Side-chain replacements in a nanobody against the bgl operon antiterminator

The target was the PRD domain of the cryptic beta-glucoside bgl operon antiterminator from Escherichia coli, and the binder was a 117-residue nanobody. All structures and outcomes here are computed predictions, plausible but untested by experiment.

Target sequence: DVAGVTQLMREMLQLIKFQFSLNYQEESLSYQRLVTHLKFLSWRILEHASINDSDESLQQAVKQNYPQAWQCAERIAIFIGLQYQRKISPAEIMFLAINIERVRKEH

Starting nanobody: QLQLVESGGGLVQAGGSMRLSCAASGFTSSLYIGWHRQAPGKQRELVAKILYVFTNYDDSVKGRFTISRDNTKNTVYLQMNSLKVEDTAVYYCAADKLVGLKWRTYWGQGTQVTVSS

Here is the predicted structure of the unmutated complex.
């Protein structure tokens, strides 16, 4: 559902903006990458799908190197659980954190 | 067009309490809403913010102020306890909203809070 995808993307964008008190640079590549990632993540959540195939050591490295972005991704996971009754995988959290970190550092 | 109206300000003695209200012309349940304040001669500063179940506070007000939302009344509140003279300011509510492709901030007109010693 296109409307549902748009709504969930907006909700996640708001959570990231809230977490870091940032103002998005809407023309930046990092923002565009984040929006694209959130679009496909939203689609997977609404379709009850998940990315499961990622290296656990890579997940731990991302968590250790980007702790603030990881924390934000976990907050998003909590929101998704509360609002949509869906659990997102650690692989999903990792990819989300990578995209959040680029926006956090650049904006 | 989203409109925000603050109310509840006035004069209060130091140590007292006051509750501010921010009434919105539309639904607030999914909006990022914050309370800001501006003392004379100072820059406007964020005091408290709310989005869904999440809240955050400036260190100067933690433990004394509480932000909350009543979705049935489309209203956000700021409960201010243990007020100090330095809390004297005009208090504004603000909402961030994605309109088309751009993020926009909507501001209320403000309500004066004066804390006397």
């Amino acid at each position: 559902d296109v409307a549902g995808v748009t709504q969930l993307m907006r909700e996640m964008l708001q959570l990231i903006k809230f977490q870091f008190s940032l103002n998005y640079q809407e023309e930046s590549l990092s923002y565009q990458r984040l929006v694209t990632h959130l679009k496909f993540l939203s689609w997977r959540i609404l379709e009850h799908a998940s990315i499961n195939d990622s290296d656990e050591s890579l997940q731990q490295a991302v968590k250790q190197n980007y702790p603030q972005a990881w924390q934000c991704a976990e907050r998003i996971a909590i929101f998704i659980g509360l609002q949509y009754q869906r659990k997102i995988s650690p692989a999903e959290i990792m990819f989300l954190a990578i995209n959040i970190e680029r926006v956090r550092k650049e904006h | 067009q989203l409109q925000l109206v603050e109310s509840g300000g006035g004069l209060v003695q130091a140590g007292g309490s006051m509750r501010l209200s921010c009434a919105a012309s539309g639904f607030t349940s999914s909006l990022y809403i914050g309370w800001h304040r501006q003392a004379p001669g100072k820059q406007r500063e964020l005091v408290a913010k709310i989005l869904y179940v999440f809240t955050n506070y400036d260190d100067s007000v933690k433990g004394r102020f509480t932000i909350s939302r009543d979705n049935t009344k489309n209203t956000v509140y700021l409960q201010m306890n243990s007020l100090k003279v330095e809390d004297t300011a005009v208090y504004y509510c603000a909402a961030d909203k994605l309109v088309g492709l751009k993020w926009r901030t909507y501001w209320g007109q403000g309500t004066q809070v004066t804390v006397s010693s």

Residues are numbered sequentially along each chain, not by an antibody scheme. The starting design sat mainly on two helical stretches of the target. In CDR2, L51, Y52 and F54 covered a hydrophobic patch formed by target L15, F18 and F79, while K49 hydrogen-bonded to target S21 and the F18 backbone. CDR1 met target Q14, K17 and F18. In CDR3, D96 formed a salt bridge with target K17, and W103 lay against target L13, Q14, K17, Y24 and E26. Each trial altered the best nanobody so far, called the template.

Trial 1. L31D+Y32I+D96E replaced a leucine that grazed target Q14, a tyrosine resting on target K17 and F18, and the aspartate paired with K17. The variant was predicted to bind tighter than the starting design. I32 lay against target Q14 and F18, E96 kept the salt bridge, and D31 remained peripheral. F54 gained target I78 and F79, and the T55 backbone bonded to target R75, although contacts with target E11 and E26 were lost. Better seating of CDR2 may explain the gain, but no single replacement could be credited. This variant became the template.

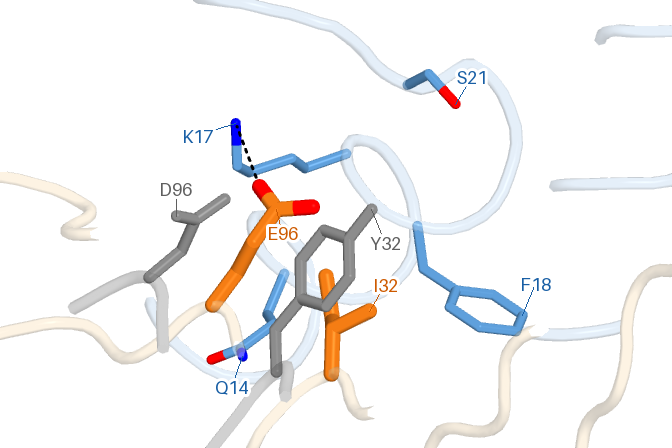
Y32I and D96E near target Q14, K17, F18 and S21, with old side chains gray, new ones orange and target residues blue. In every panel, a dashed line is a polar contact in that particular model; some don't hold up in repeat predictions, and the text doesn't count them.

Trial 2. N56Q lengthened an asparagine that touched target F18 and hydrogen-bonded to target R75. The predicted outcome was a loss of binding. Q56 still touched F18 but bonded to the target Q19 backbone instead. F54 lost target I78 and F79, and T55 lost its bond to R75, so the longer amide probably disturbed the neighboring loop residues.

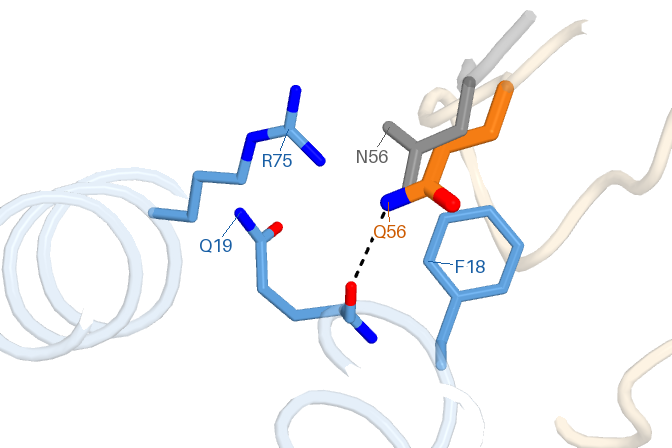
N56Q with target F18, Q19 and R75.

Trial 3. L51Q put an amide in place of the leucine lying against target Q14, L15 and F18. In this variant, modelled binding was far weaker than in the template. Q51 reached the same residues, but the S30 and T55 backbones lost their hydrogen bonds to the target. Burying a polar group against hydrophobic side chains likely cost it its water partners and offered little in return.

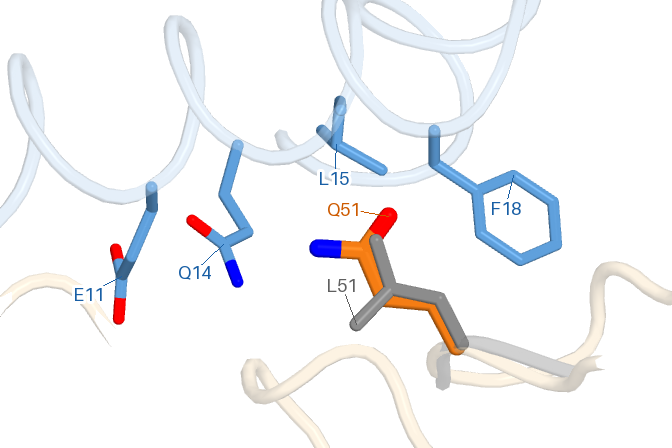
L51Q among target E11, Q14, L15 and F18.

Trial 4. Y52L+G100Q+W103Y changed a tyrosine on target L15 and F79, a glycine whose backbone bonded to target R10, and a tryptophan on target K17 and Y24. In the prediction, the variant looked like a slightly worse binder than the template. L52 and Y103 kept those partners, and Y103 added hydrogen bonds to target Q14 and E26. However, Q100 only brushed R10, and F54 and T55 lost contacts. The gains may have nearly offset the losses.

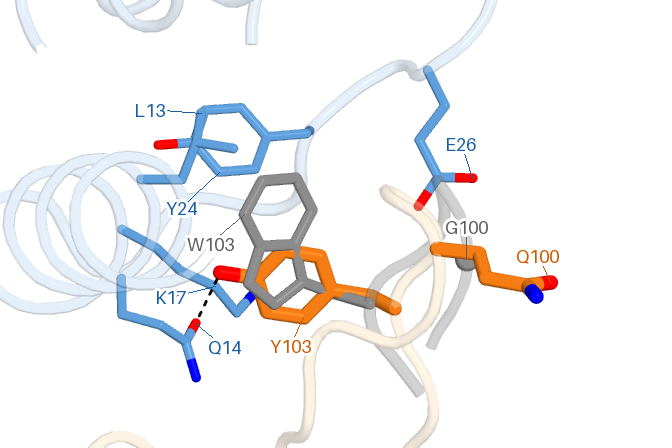
W103Y and G100Q, with the old binder laid onto the new pose, beside target L13, Q14, K17, Y24 and E26.

Trial 5. Y52R exchanged the ring on target L15 and F79 for a long, positively charged side chain. Variant and template were predicted to bind about equally. R52 retained F79 and formed a salt bridge with target E11, while L98 and G100 let go of target R10. The new charge pair apparently brought no net benefit, and the template stayed.

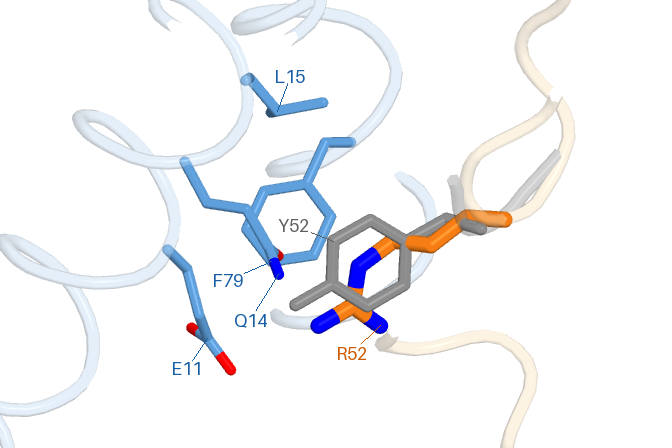
Y52R with target E11, Q14, L15 and F79.

Trial 6. K49T+N56V+W103I replaced the lysine bonded to target F18 and S21, the asparagine bonded to target R75, and the tryptophan against target K17 and Y24. The computed result was a large loss of binding. T49 and V56 touched F18 without making hydrogen bonds, and I103 still reached K17 and Y24. Both the missing bonds and the smaller side chains could have contributed, but their effects were not separated.

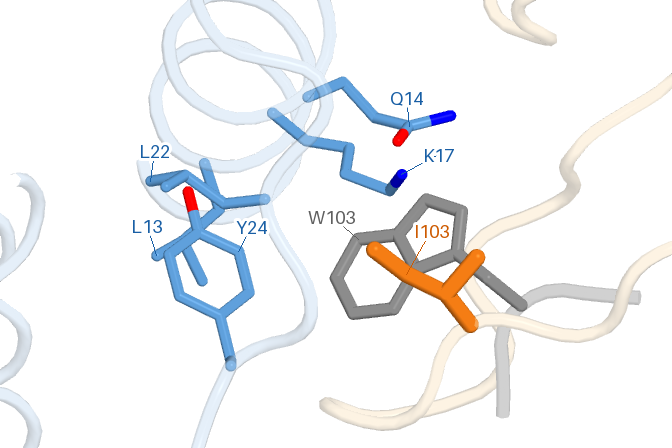
W103I near target L13, Q14, K17, L22 and Y24.

Trial 7. S30G+D31Y+N56Q altered a serine whose backbone bonded to target Q14, an aspartate that skimmed Q14, and the asparagine on target F18 and R75. Predicted binding was about as strong as in the template, which was retained. G30 preserved the backbone bond, while Y31 and Q56 made only marginal contact. Because N56Q alone had been unfavorable, the CDR1 replacements may together have compensated for it.

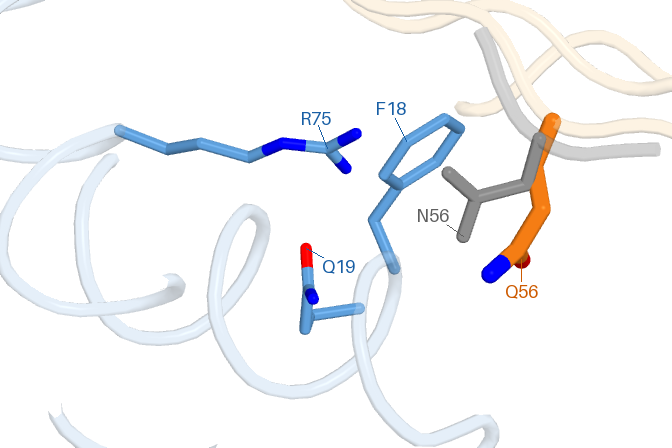
N56Q beside target F18, Q19 and R75.

Trial 8. F54V shrank the residue that spanned target L15, F18, R75, I78 and F79. The modelled variant looked like a far worse binder than the template. It could not be placed reliably on the target, so its contacts were unknown. Valine was probably too short to bridge the two helices as the phenyl ring had.

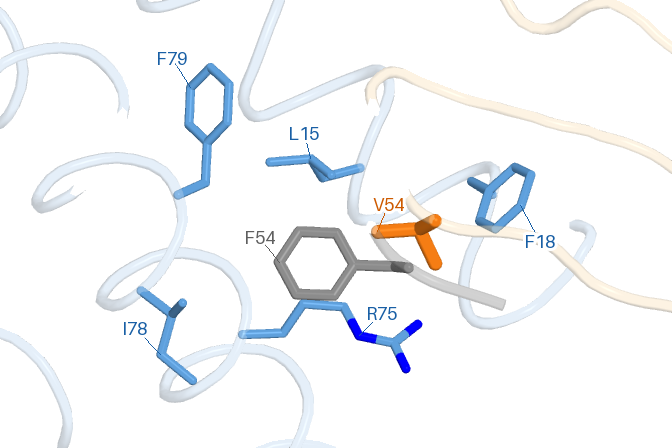
F54V with target L15, F18, R75, I78 and F79.

Trial 9. N56G removed the side chain that met target F18 and R75. The variant was expected to bind more weakly than the template. G56 hardly reached F18, the R75 bond was gone, and Y52 and F54 lost part of the hydrophobic patch. New CDR3 contacts, including a salt bridge from K102 to target E27, seemingly could not make up for a less well supported CDR2.

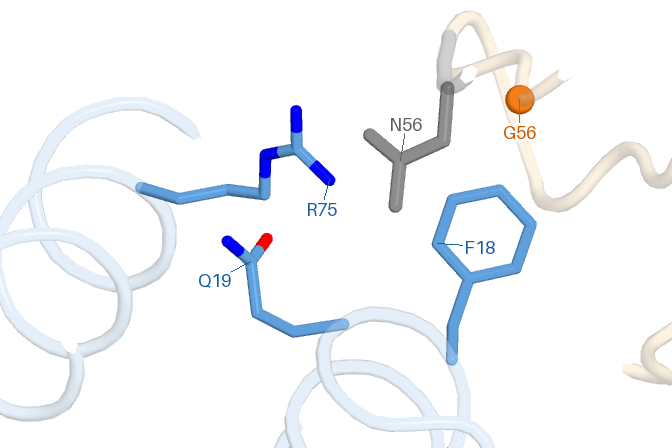
N56G near target F18, Q19 and R75.

Trial 10. V53S placed a small polar residue where valine had leaned on target L82. The predicted effect on binding was a loss. S53 found no lasting partner on the target, Y52 lost target L15, and F54 lost target I78 and F79. The valine's modest hydrophobic contact may have helped hold both neighbors in place.

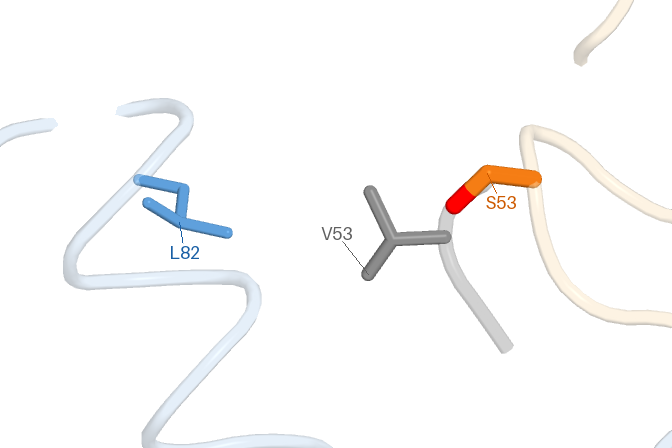
V53S beside target L82.

Trial 11. N56I substituted a branched hydrocarbon for the amide on target F18 and R75. Computed binding was about as strong as in the template, which stayed. I56 rested against target F18 and Q19, and F54 kept its contacts, although positions 55 and 56 no longer bonded to R75. Unlike glutamine or glycine, isoleucine seemed to repay the lost bonding with packing while leaving F54 seated.

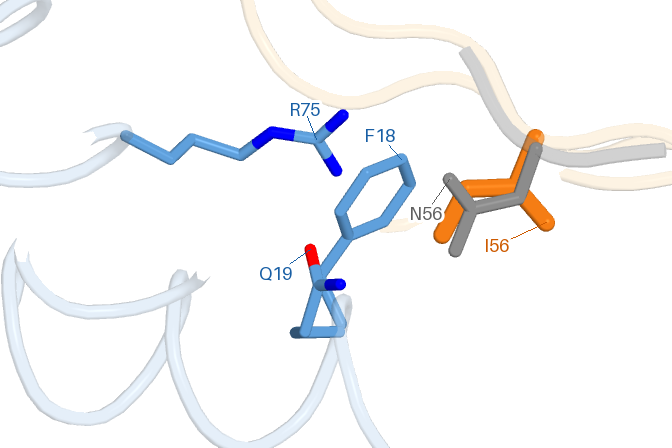
N56I with target F18, Q19 and R75.

Trial 12. Y52I made the residue on target L15 and F79 aliphatic. As modelled, the variant looked neither better nor worse than the template, and it was not kept. I52 held both partners. CDR1 gained hydrogen bonds to target E11 and Q14, while F54 and T55 lost contacts. As with arginine, the result suggested that position 52 did not require a ring.

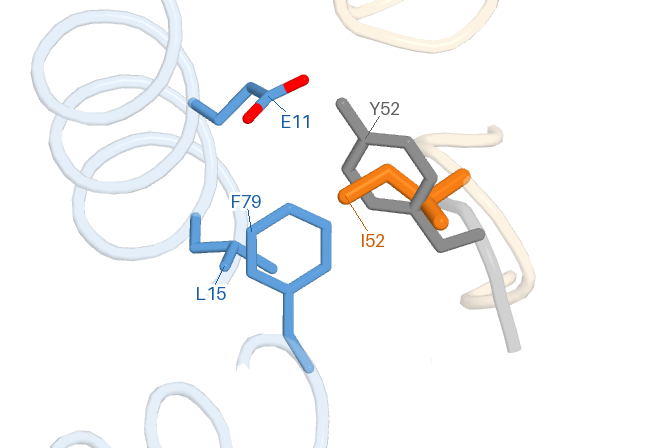
Y52I near target E11, L15 and F79.

Trial 13. L101N replaced a leucine that only skirted target R10 and E26. The variant was predicted to bind tighter and became the template. N101 was just as peripheral, so the contacts did not explain the gain. A polar residue may simply have suited this charged rim better.

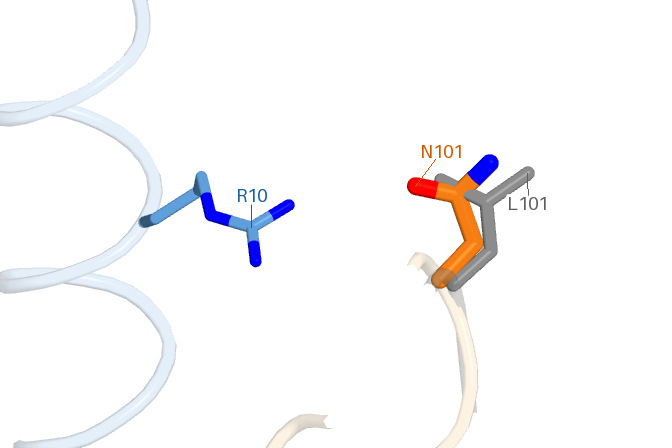
L101N beside target R10.

Trial 14. D31A+I32Y+L51E changed the aspartate near target Q14, the isoleucine on target Q14 and F18, and the leucine on target Q14, L15 and F18. The predicted outcome was a large loss of binding, and no dependable arrangement of the complex emerged. Given the result of L51Q, a charge facing the hydrophobic patch was the likeliest cause, though this trial did not isolate it.

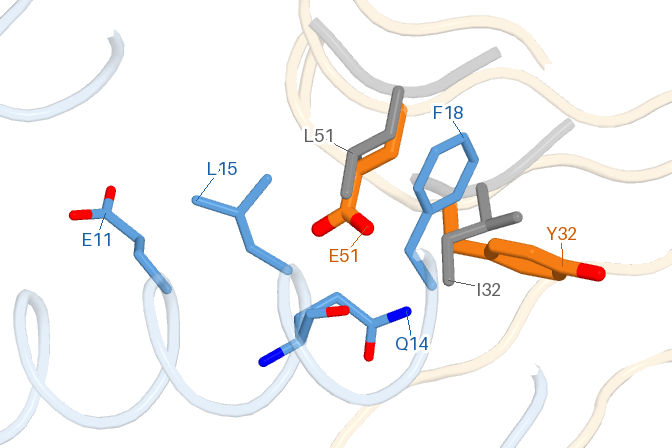
L51E and I32Y with target E11, Q14, L15 and F18.

Trial 15. S30G removed the side chain of the serine whose backbone bonded to target Q14. Modelled binding was slightly stronger than in the template, and the replacement was kept. G30 maintained that bond, which needed no side chain, and N101 gained a hydrogen bond to target R10. Glycine's flexibility may have allowed a small adjustment in fit.

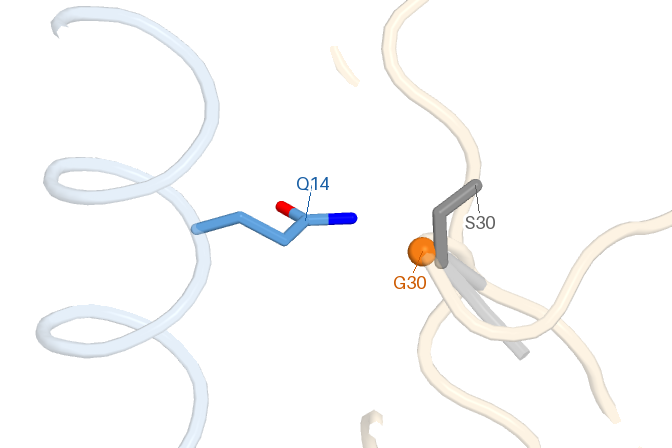
S30G beside target Q14.

The best design overall carried S30G+L31D+Y32I+D96E+L101N. It was predicted to bind far better than the start, and its interface was modelled with confidence.

Final nanobody: QLQLVESGGGLVQAGGSMRLSCAASGFTSGDIIGWHRQAPGKQRELVAKILYVFTNYDDSVKGRFTISRDNTKNTVYLQMNSLKVEDTAVYYCAAEKLVGNKWRTYWGQGTQVTVSS

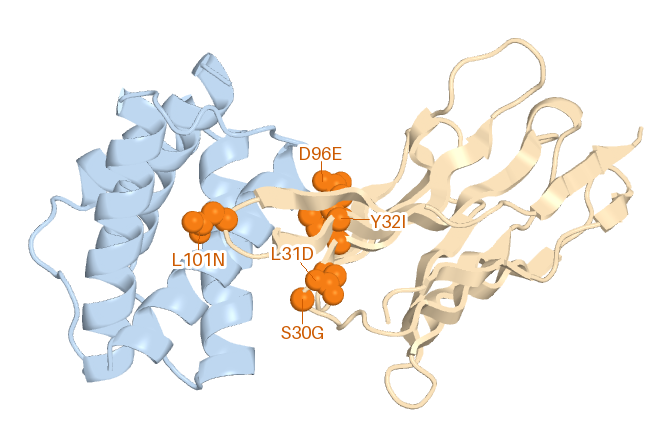
The whole final complex, with the target pale blue, the binder pale orange and side chains that differ from the start as orange spheres.

The predictions favored a binder whose CDR2 covered the hydrophobic surface around target L15, F18, I78, F79 and L82. Leucine at binder position 51 and a large aromatic at 54 mattered most, with support from valine at 53. Position 52 accepted tyrosine, isoleucine or arginine. Position 56 did best with asparagine bonding to target R75 or isoleucine packing beside target F18.

Around this core, the favored design had K49 donating hydrogen bonds, I32 against target F18, E96 paired with target K17, and W103 over target K17 and Y24, although none of these was tested alone. At the rim, the predictions preferred asparagine to leucine at 101 and, slightly, glycine to serine at 30. They argued against polar residues at 51 or 53, a small side chain at 54, and glycine or glutamine at 56. Extra polar contacts at the edge brought no predicted improvement when F54 lost part of its hold on the patch.